User: Which surface does this minibinder cover on its target, a VapC family toxin from a type II toxin-antitoxin system of Cyanophyceae?

Target: MSEIIILDTHIWIWYINRELDQFPTSWLEIIETANQVRISPVSCYEVALAQQRGRLLLPSPVNQWFQEALEPSGISLLPLTPAIASSAVNLSPIHRDPFDRIIIATAIEYQAKLASIDGFFRQYPGLATLLMI

Starting binder: SPLEARRRRLSRTPAGRRRLLEEMRRQLADVEQVASPSAVERFRARYEWARQNAGRLSPEEFAEAIQFLENAYGRIFRRNGGSYLHLYRAANQ

Co-folded model of the target and the binder:
């Protein structure tokens, strides 16, 4: 019924920080008009860790960034459930990053569209039809 | 969240619903200035539906309609400059 779009961590960061040339321009209207735009809680962990390690420069302190990056921006969390965790472990070993595997498993569980430019994602058979084009 | 709690509280009474609808009407005016035609049409249609049905919806159904509009507004204004979102939040607290 209602379409859910999940953003991977990079798309979320770029969207919030207005680095809109980093992904297809056509996605902006799709994101604007979607019924729901969601992220996994693991994306919050990835952002915080990358900033702590100096791999990500945010325009504000990370907790302030989170406050703006969620509900005020029309984006909300999808839960990490036991079923999603189990499915992520059982994915084929194409992509080894556990955070990306959780995001993939979340998209499959909800049959949600997934906004990602990661080349490895389209190699997952159950994911190919869910990836935003 | 404070936004969700406020939305739920205001959705319980006719006066609260009128307040939320007035806020959404102001958001629609902003959306009309900056959003694509398809985003404007979708926002306007959902706003008009909520306005027309405000008297018969359950509190949960009304809150869901308002949440849809607030989320759409946030995404539209994030794309077009987050400064409007900051001003909106300040004005609505």
């Amino acid at each position: 019924m209602s379409e859910i779009i999940i953003l991977d961590t990079h798309i979320w960061i770029w969207y919030i920080n207005r680095e809109l040339d980093q992904f297809p321009t056509s996605w902006l209207e799709i994101i604007e008009t979607a019924n729901q735009v969601r992220i996994s809680p693991v994306s919050c962990y990835e952002v915080a860790l990358a900033q702590q390690r100096g791999r990500l420069l945010l325009p504000s302190p990370v907790n302030q960034w989170f406050q703006e990056a969620l509900e005020p921006s029309g984006i909300s969390l999808l839960p990490l459930t036991p079923a999603i965790a189990s499915s992520a472990v059982n994915l084929s070993p194409i992509h080894r990053d556990p955070f990306d595997r959780i995001i993939i498993a979340t998209a499959i569980e909800y049959q949600a569209k997934l906004a990602s430019i990661d080349g490895f994602f389209r190699q997952y058979p159950g994911l190919a039809t869910l990836l935003m084009i | 969240s404070p936004l969700e709690a406020r939305r739920r509280r205001l959705s319980r009474t006719p006066a609260g619903r009128r307040r939320l609808l007035e806020e959404m009407r102001r958001q629609l005016a902003d959306v009309e200035q900056v959003a694509s035609p398809s985003a404007v049409e979708r926002f306007r249609a959902r706003y008009e539906w909520a306005r027309q049905n405000a008297g018969r919806l359950s509190p949960e159904e009304f809150a869901e309609a308002i949440q849809f509009l607030e989320n759409a507004y946030g995404r539209i204004f994030r794309r077009n400059g987050g400064s409007y979102l900051h001003l909106y939040r300040a004005a609505n607290q």

Model: The site includes the target's helical residues Y15, I16, L28, E29, E32 and T33, along with loops at R18, A34 to N35, and E71 to I75. Every structure and binding outcome discussed here is computed, not measured.

User: What do the binder mutations S38->G and R75->S do together?

Model: S38 sits in helix 3 and R75 in helix 4, but the starting binder cannot be placed reliably, so their contacts are unknown. The mutant is predicted to bind worse. Its position is also uncertain, leaving the result unexplained, and the start remains the running best.

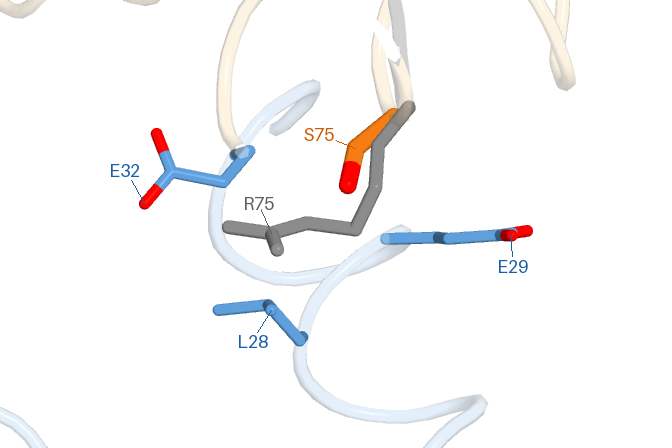
R75->S near target L28, E29 and E32, with the old binder laid onto the new pose, the old side chain gray, the new one orange and target residues blue. Dashes in these pictures mark polar contacts in a single prediction; the description keeps to bonds found in a majority of the models.

User: And N80->H?

Model: N80, in helix 4, likewise has no known partners. Predicted binding is far stronger, making this the running best. The binder now takes a definite position, with H80 hydrogen-bonding to target E32. Histidine may reach that carboxylate better than asparagine does.

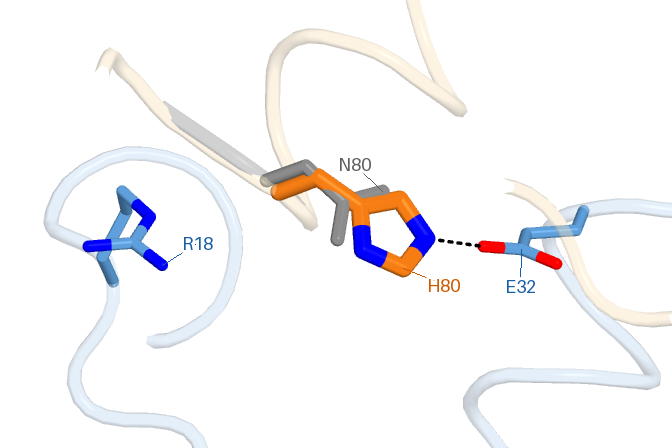
N80->H with target R18 and E32.

User: What about N71->V?

Model: N71, in helix 4, rests against target G74. The modelled interface deteriorates sharply, so N71 stays. The mutant has no dependable placement, perhaps because branched valine fits poorly against this loop.

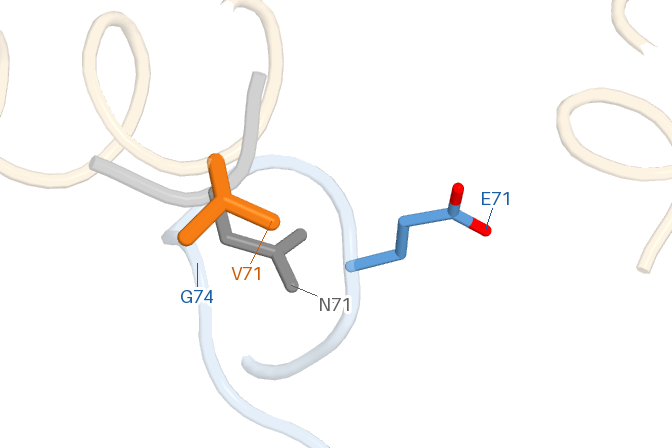
N71->V with target E71 and G74.

User: How does F68->N fare?

Model: The ring of F68, in helix 4, lies against target N35. Predicted binding is about the same, and F68 is kept. Asparagine only grazes N35. Binder R46 gains hydrogen bonds to target T33, A34 and N35, possibly offsetting contacts lost by binder A39 and R78.

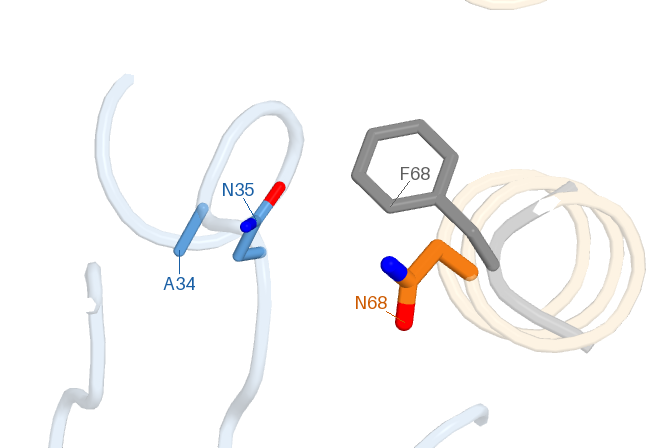
F68->N with target A34 and N35.

User: What happens with G74->Q and R78->M?

Model: Both are in helix 4. Binder G74 skims the target's P72 to G74 loop, while R78 lies against target Y15 and I16 and hydrogen-bonds to I16, R18 and S73. This mutant is expected to be a much weaker binder and is set aside. It has no reliable pose. Crowding by glutamine or the loss of arginine's hydrogen bonds could be responsible.

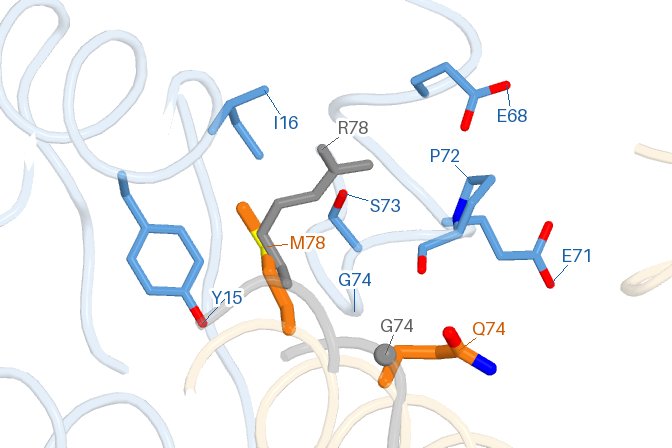
G74->Q and R78->M with target Y15, I16, E68 and E71 to G74.

User: And R42->Y?

Model: From helix 3, R42 leans on target T33 and hydrogen-bonds to its backbone and to N35. The mutation is predicted to weaken binding and is dropped. Tyrosine keeps the packing and the N35 bond but loses the backbone bond, and binder A39 loses its packing on target E32. The rigid ring may shift the helix.

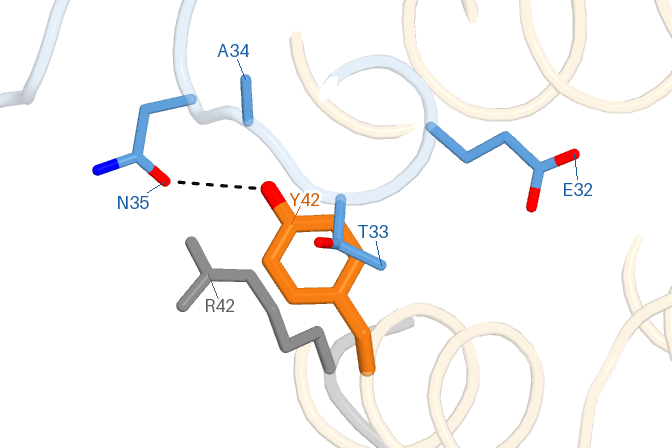
R42->Y with target E32, T33, A34 and N35.

User: What comes of S38->A with N71->G?

Model: S38 hydrogen-bonds to target E29, and N71 rests on target G74. The modelled interface improves, and both mutations join H80 in the running best. Each new residue only brushes its partner, so contacts do not explain the gain. Alanine may stabilize its helix, or glycine may leave room for the target loop, but neither is tested alone.

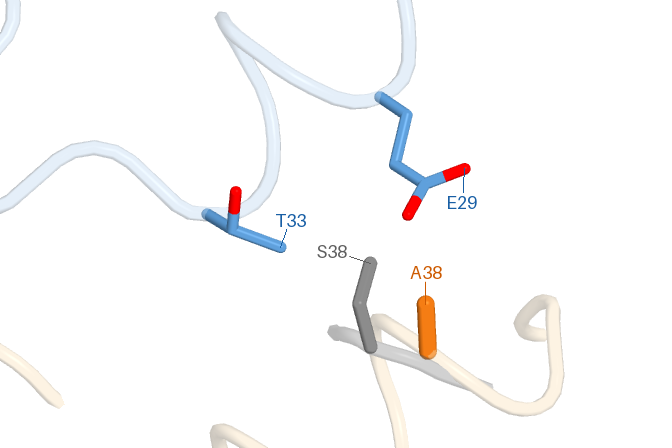
S38->A with target E29 and T33.

User: What does A38->K do from there?

Model: A38 has only faint contact with target E29. Predicted binding hardly changes, so alanine stays. Lysine lies along E29 and forms a salt bridge, whose benefit may be cancelled by the cost of shedding water and ordering a flexible side chain.

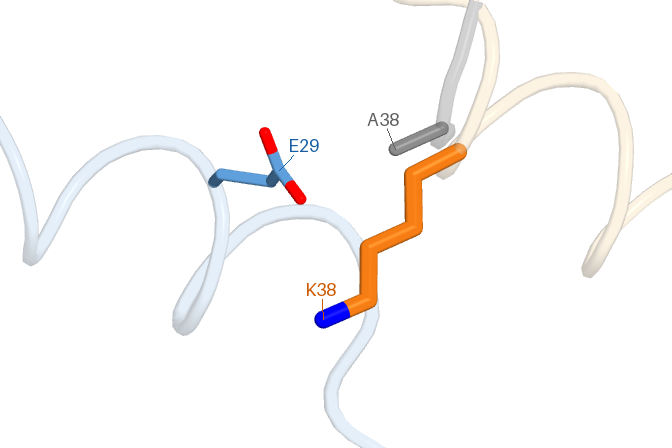
A38->K with target E29.

User: How about R42->T?

Model: R42 still meets target T33 and N35. The mutant is predicted to bind about equally well, and R42 is retained. Threonine packs against T33 without arginine's hydrogen bonds, while binder R46 bonds to N35. Those arginine bonds therefore seem dispensable, suggesting that tyrosine's problem is its shape.

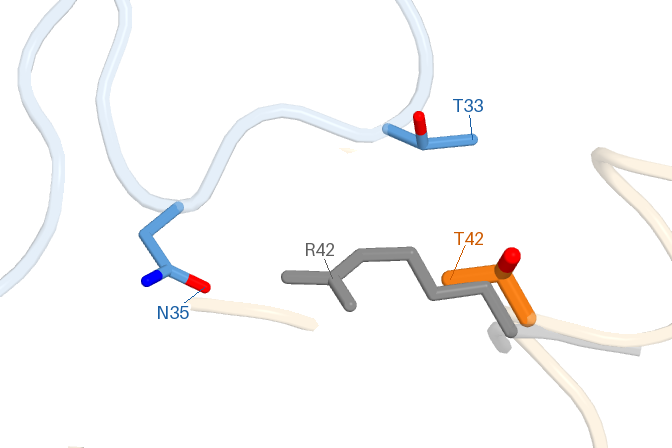
R42->T with target T33 and N35.

User: And R78->Y with R79->Y?

Model: R78 contacts target Y15, I16, R18 and S73. Its helix 4 neighbour R79 lies against target L28 and forms a salt bridge with E32. Predicted binding is far weaker, so both arginines remain. No trustworthy pose emerges. Neutral rings probably cannot reproduce the arginines' polar interactions, though each mutation's share is unknown.

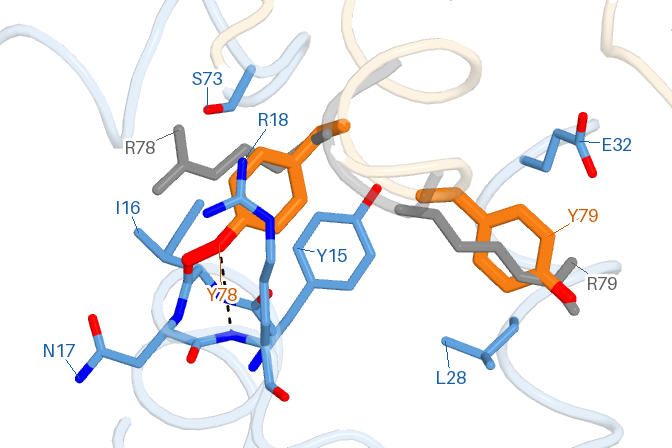
R78->Y and R79->Y with target Y15 to R18, L28, E32 and S73.

User: What about F68->H with R78->S?

Model: F68 touches target N35, while R78 covers target Y15, I16 and S73 and bonds to the I16 backbone. The modelled interface deteriorates, and neither mutation is kept. Histidine maintains the N35 contact, but serine scarcely reaches arginine's partners, and binder H80 loses its bond to target E32. Since position 68 tolerates asparagine, shortening R78 is the likelier cause.

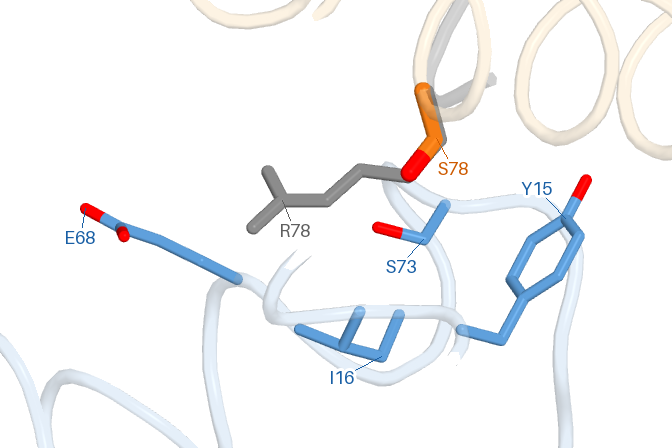
R78->S with target Y15, I16, E68 and S73.

User: How does I76->N compare?

Model: I76, in helix 4, presses against target E32. The mutant is predicted to bind worse, so isoleucine stays. Asparagine still touches E32, but the bond from binder H80 disappears. A nonpolar side chain here may help position the glutamate for that bond.

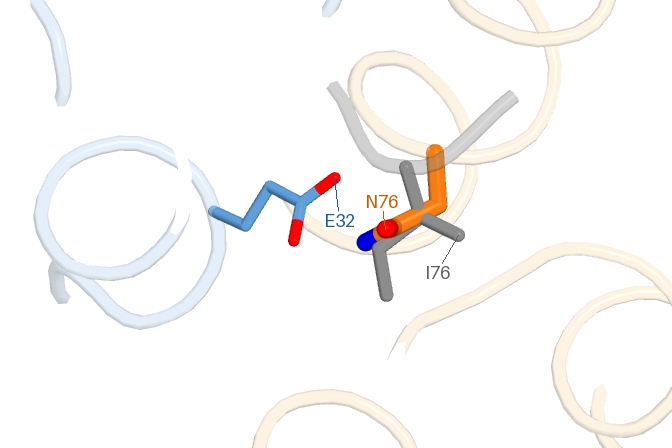
I76->N with target E32.

User: And A38->E?

Model: A38 just grazes target E29. Predicted binding is essentially unchanged, as is the running best. Glutamate brings a like charge near E29, yet fares much as lysine does, perhaps because water screens charges here.

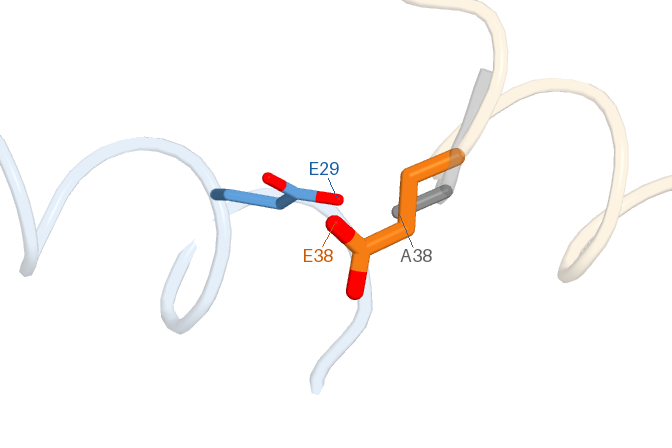
A38->E with target E29.

User: What does S36->N do?

Model: S36, in a binder loop, lightly touches target E29 and E32. The mutation is predicted to weaken binding greatly and is discarded. Asparagine finds no consistent partner, and binder R42 trades its bonds to target T33 and N35 for a salt bridge with E29. The larger residue may disturb how the start of helix 3 sits.

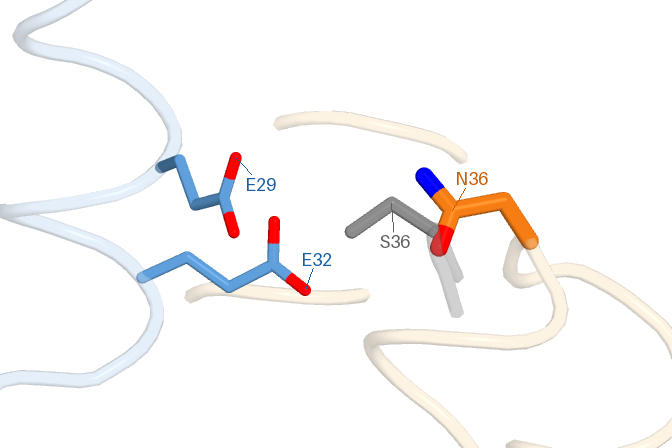
S36->N with target E29 and E32.

User: What about R78->E?

Model: R78 lies across target Y15, I16 and S73 and bonds to the I16 backbone, close to the like-charged target R18. The mutant is expected to be a far weaker binder, so R78 stays. It cannot be placed with confidence. Although glutamate might attract R18, it is shorter and cannot donate a hydrogen bond to a backbone carbonyl, which probably matters more.

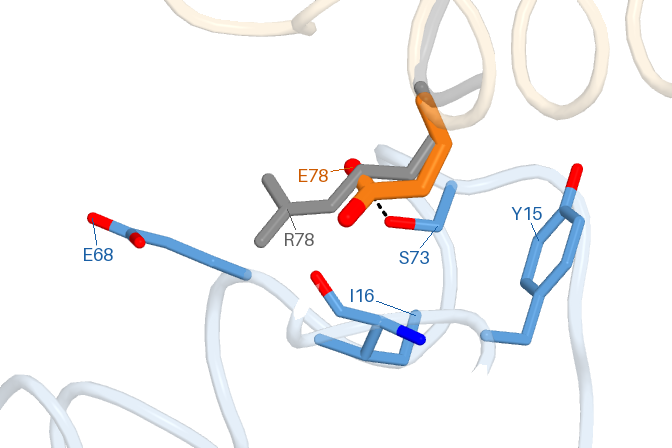
R78->E with target Y15, I16, E68 and S73.

User: And A39->V?

Model: A39, in helix 3, makes glancing contact with target E32 and T33. The modelled interface improves greatly, and this becomes the running best. Valine nestles against target E29 and T33. Binder S36 gains a hydrogen bond to E29, while binder F68 and R75 gain packing on target T33 and Y15, respectively. The added methyl groups likely fill a gap and seat both helices more snugly.

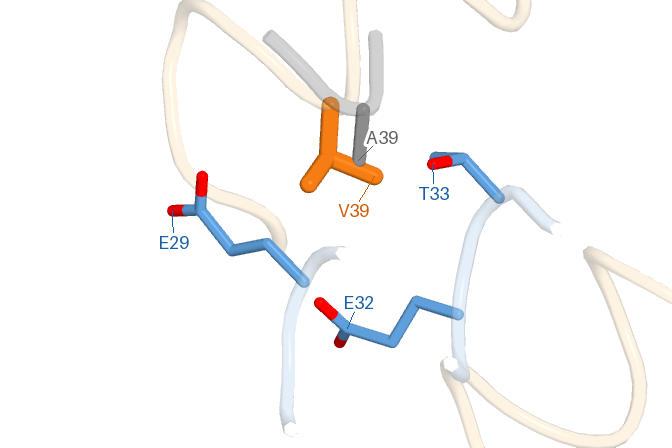
A39->V with target E29, E32 and T33.

User: Which design ranks highest overall?

Model: The one carrying S38->A, A39->V, N71->G and N80->H. It has a confidently modelled interface and is predicted to bind far better than the start.

Its sequence: SPLEARRRRLSRTPAGRRRLLEEMRRQLADVEQVASPAVVERFRARYEWARQNAGRLSPEEFAEAIQFLEGAYGRIFRRHGGSYLHLYRAANQ

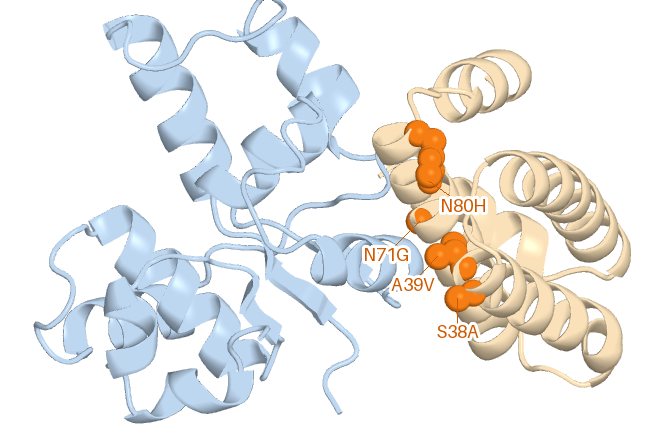
The whole final complex, with the target pale blue, the binder pale orange and side chains that differ from the start as orange spheres.

User: So what does this target want from a binder?

Model: The predictions favor surrounding target E32 with a hydrogen-bonding histidine at binder position 80, a nonpolar isoleucine at 76 and a salt-bridging arginine at 79. They also favor valine at 39, against target E29 and T33, and arginine at 78, reaching over target Y15 and I16. Binder R75 packs against target Y15, I31, V37 and G74 and bonds to the target backbone, though neither it nor R79 is varied alone.

Binder position 36 appears to suit a small serine, and 71 accepts glycine. Position 38 tolerates either charge, 42 takes arginine or threonine, and 68 takes phenylalanine or asparagine. The predictions argue against asparagine at 36 or 76, tyrosine at 42, valine at 71 and replacing R78, particularly with glutamate.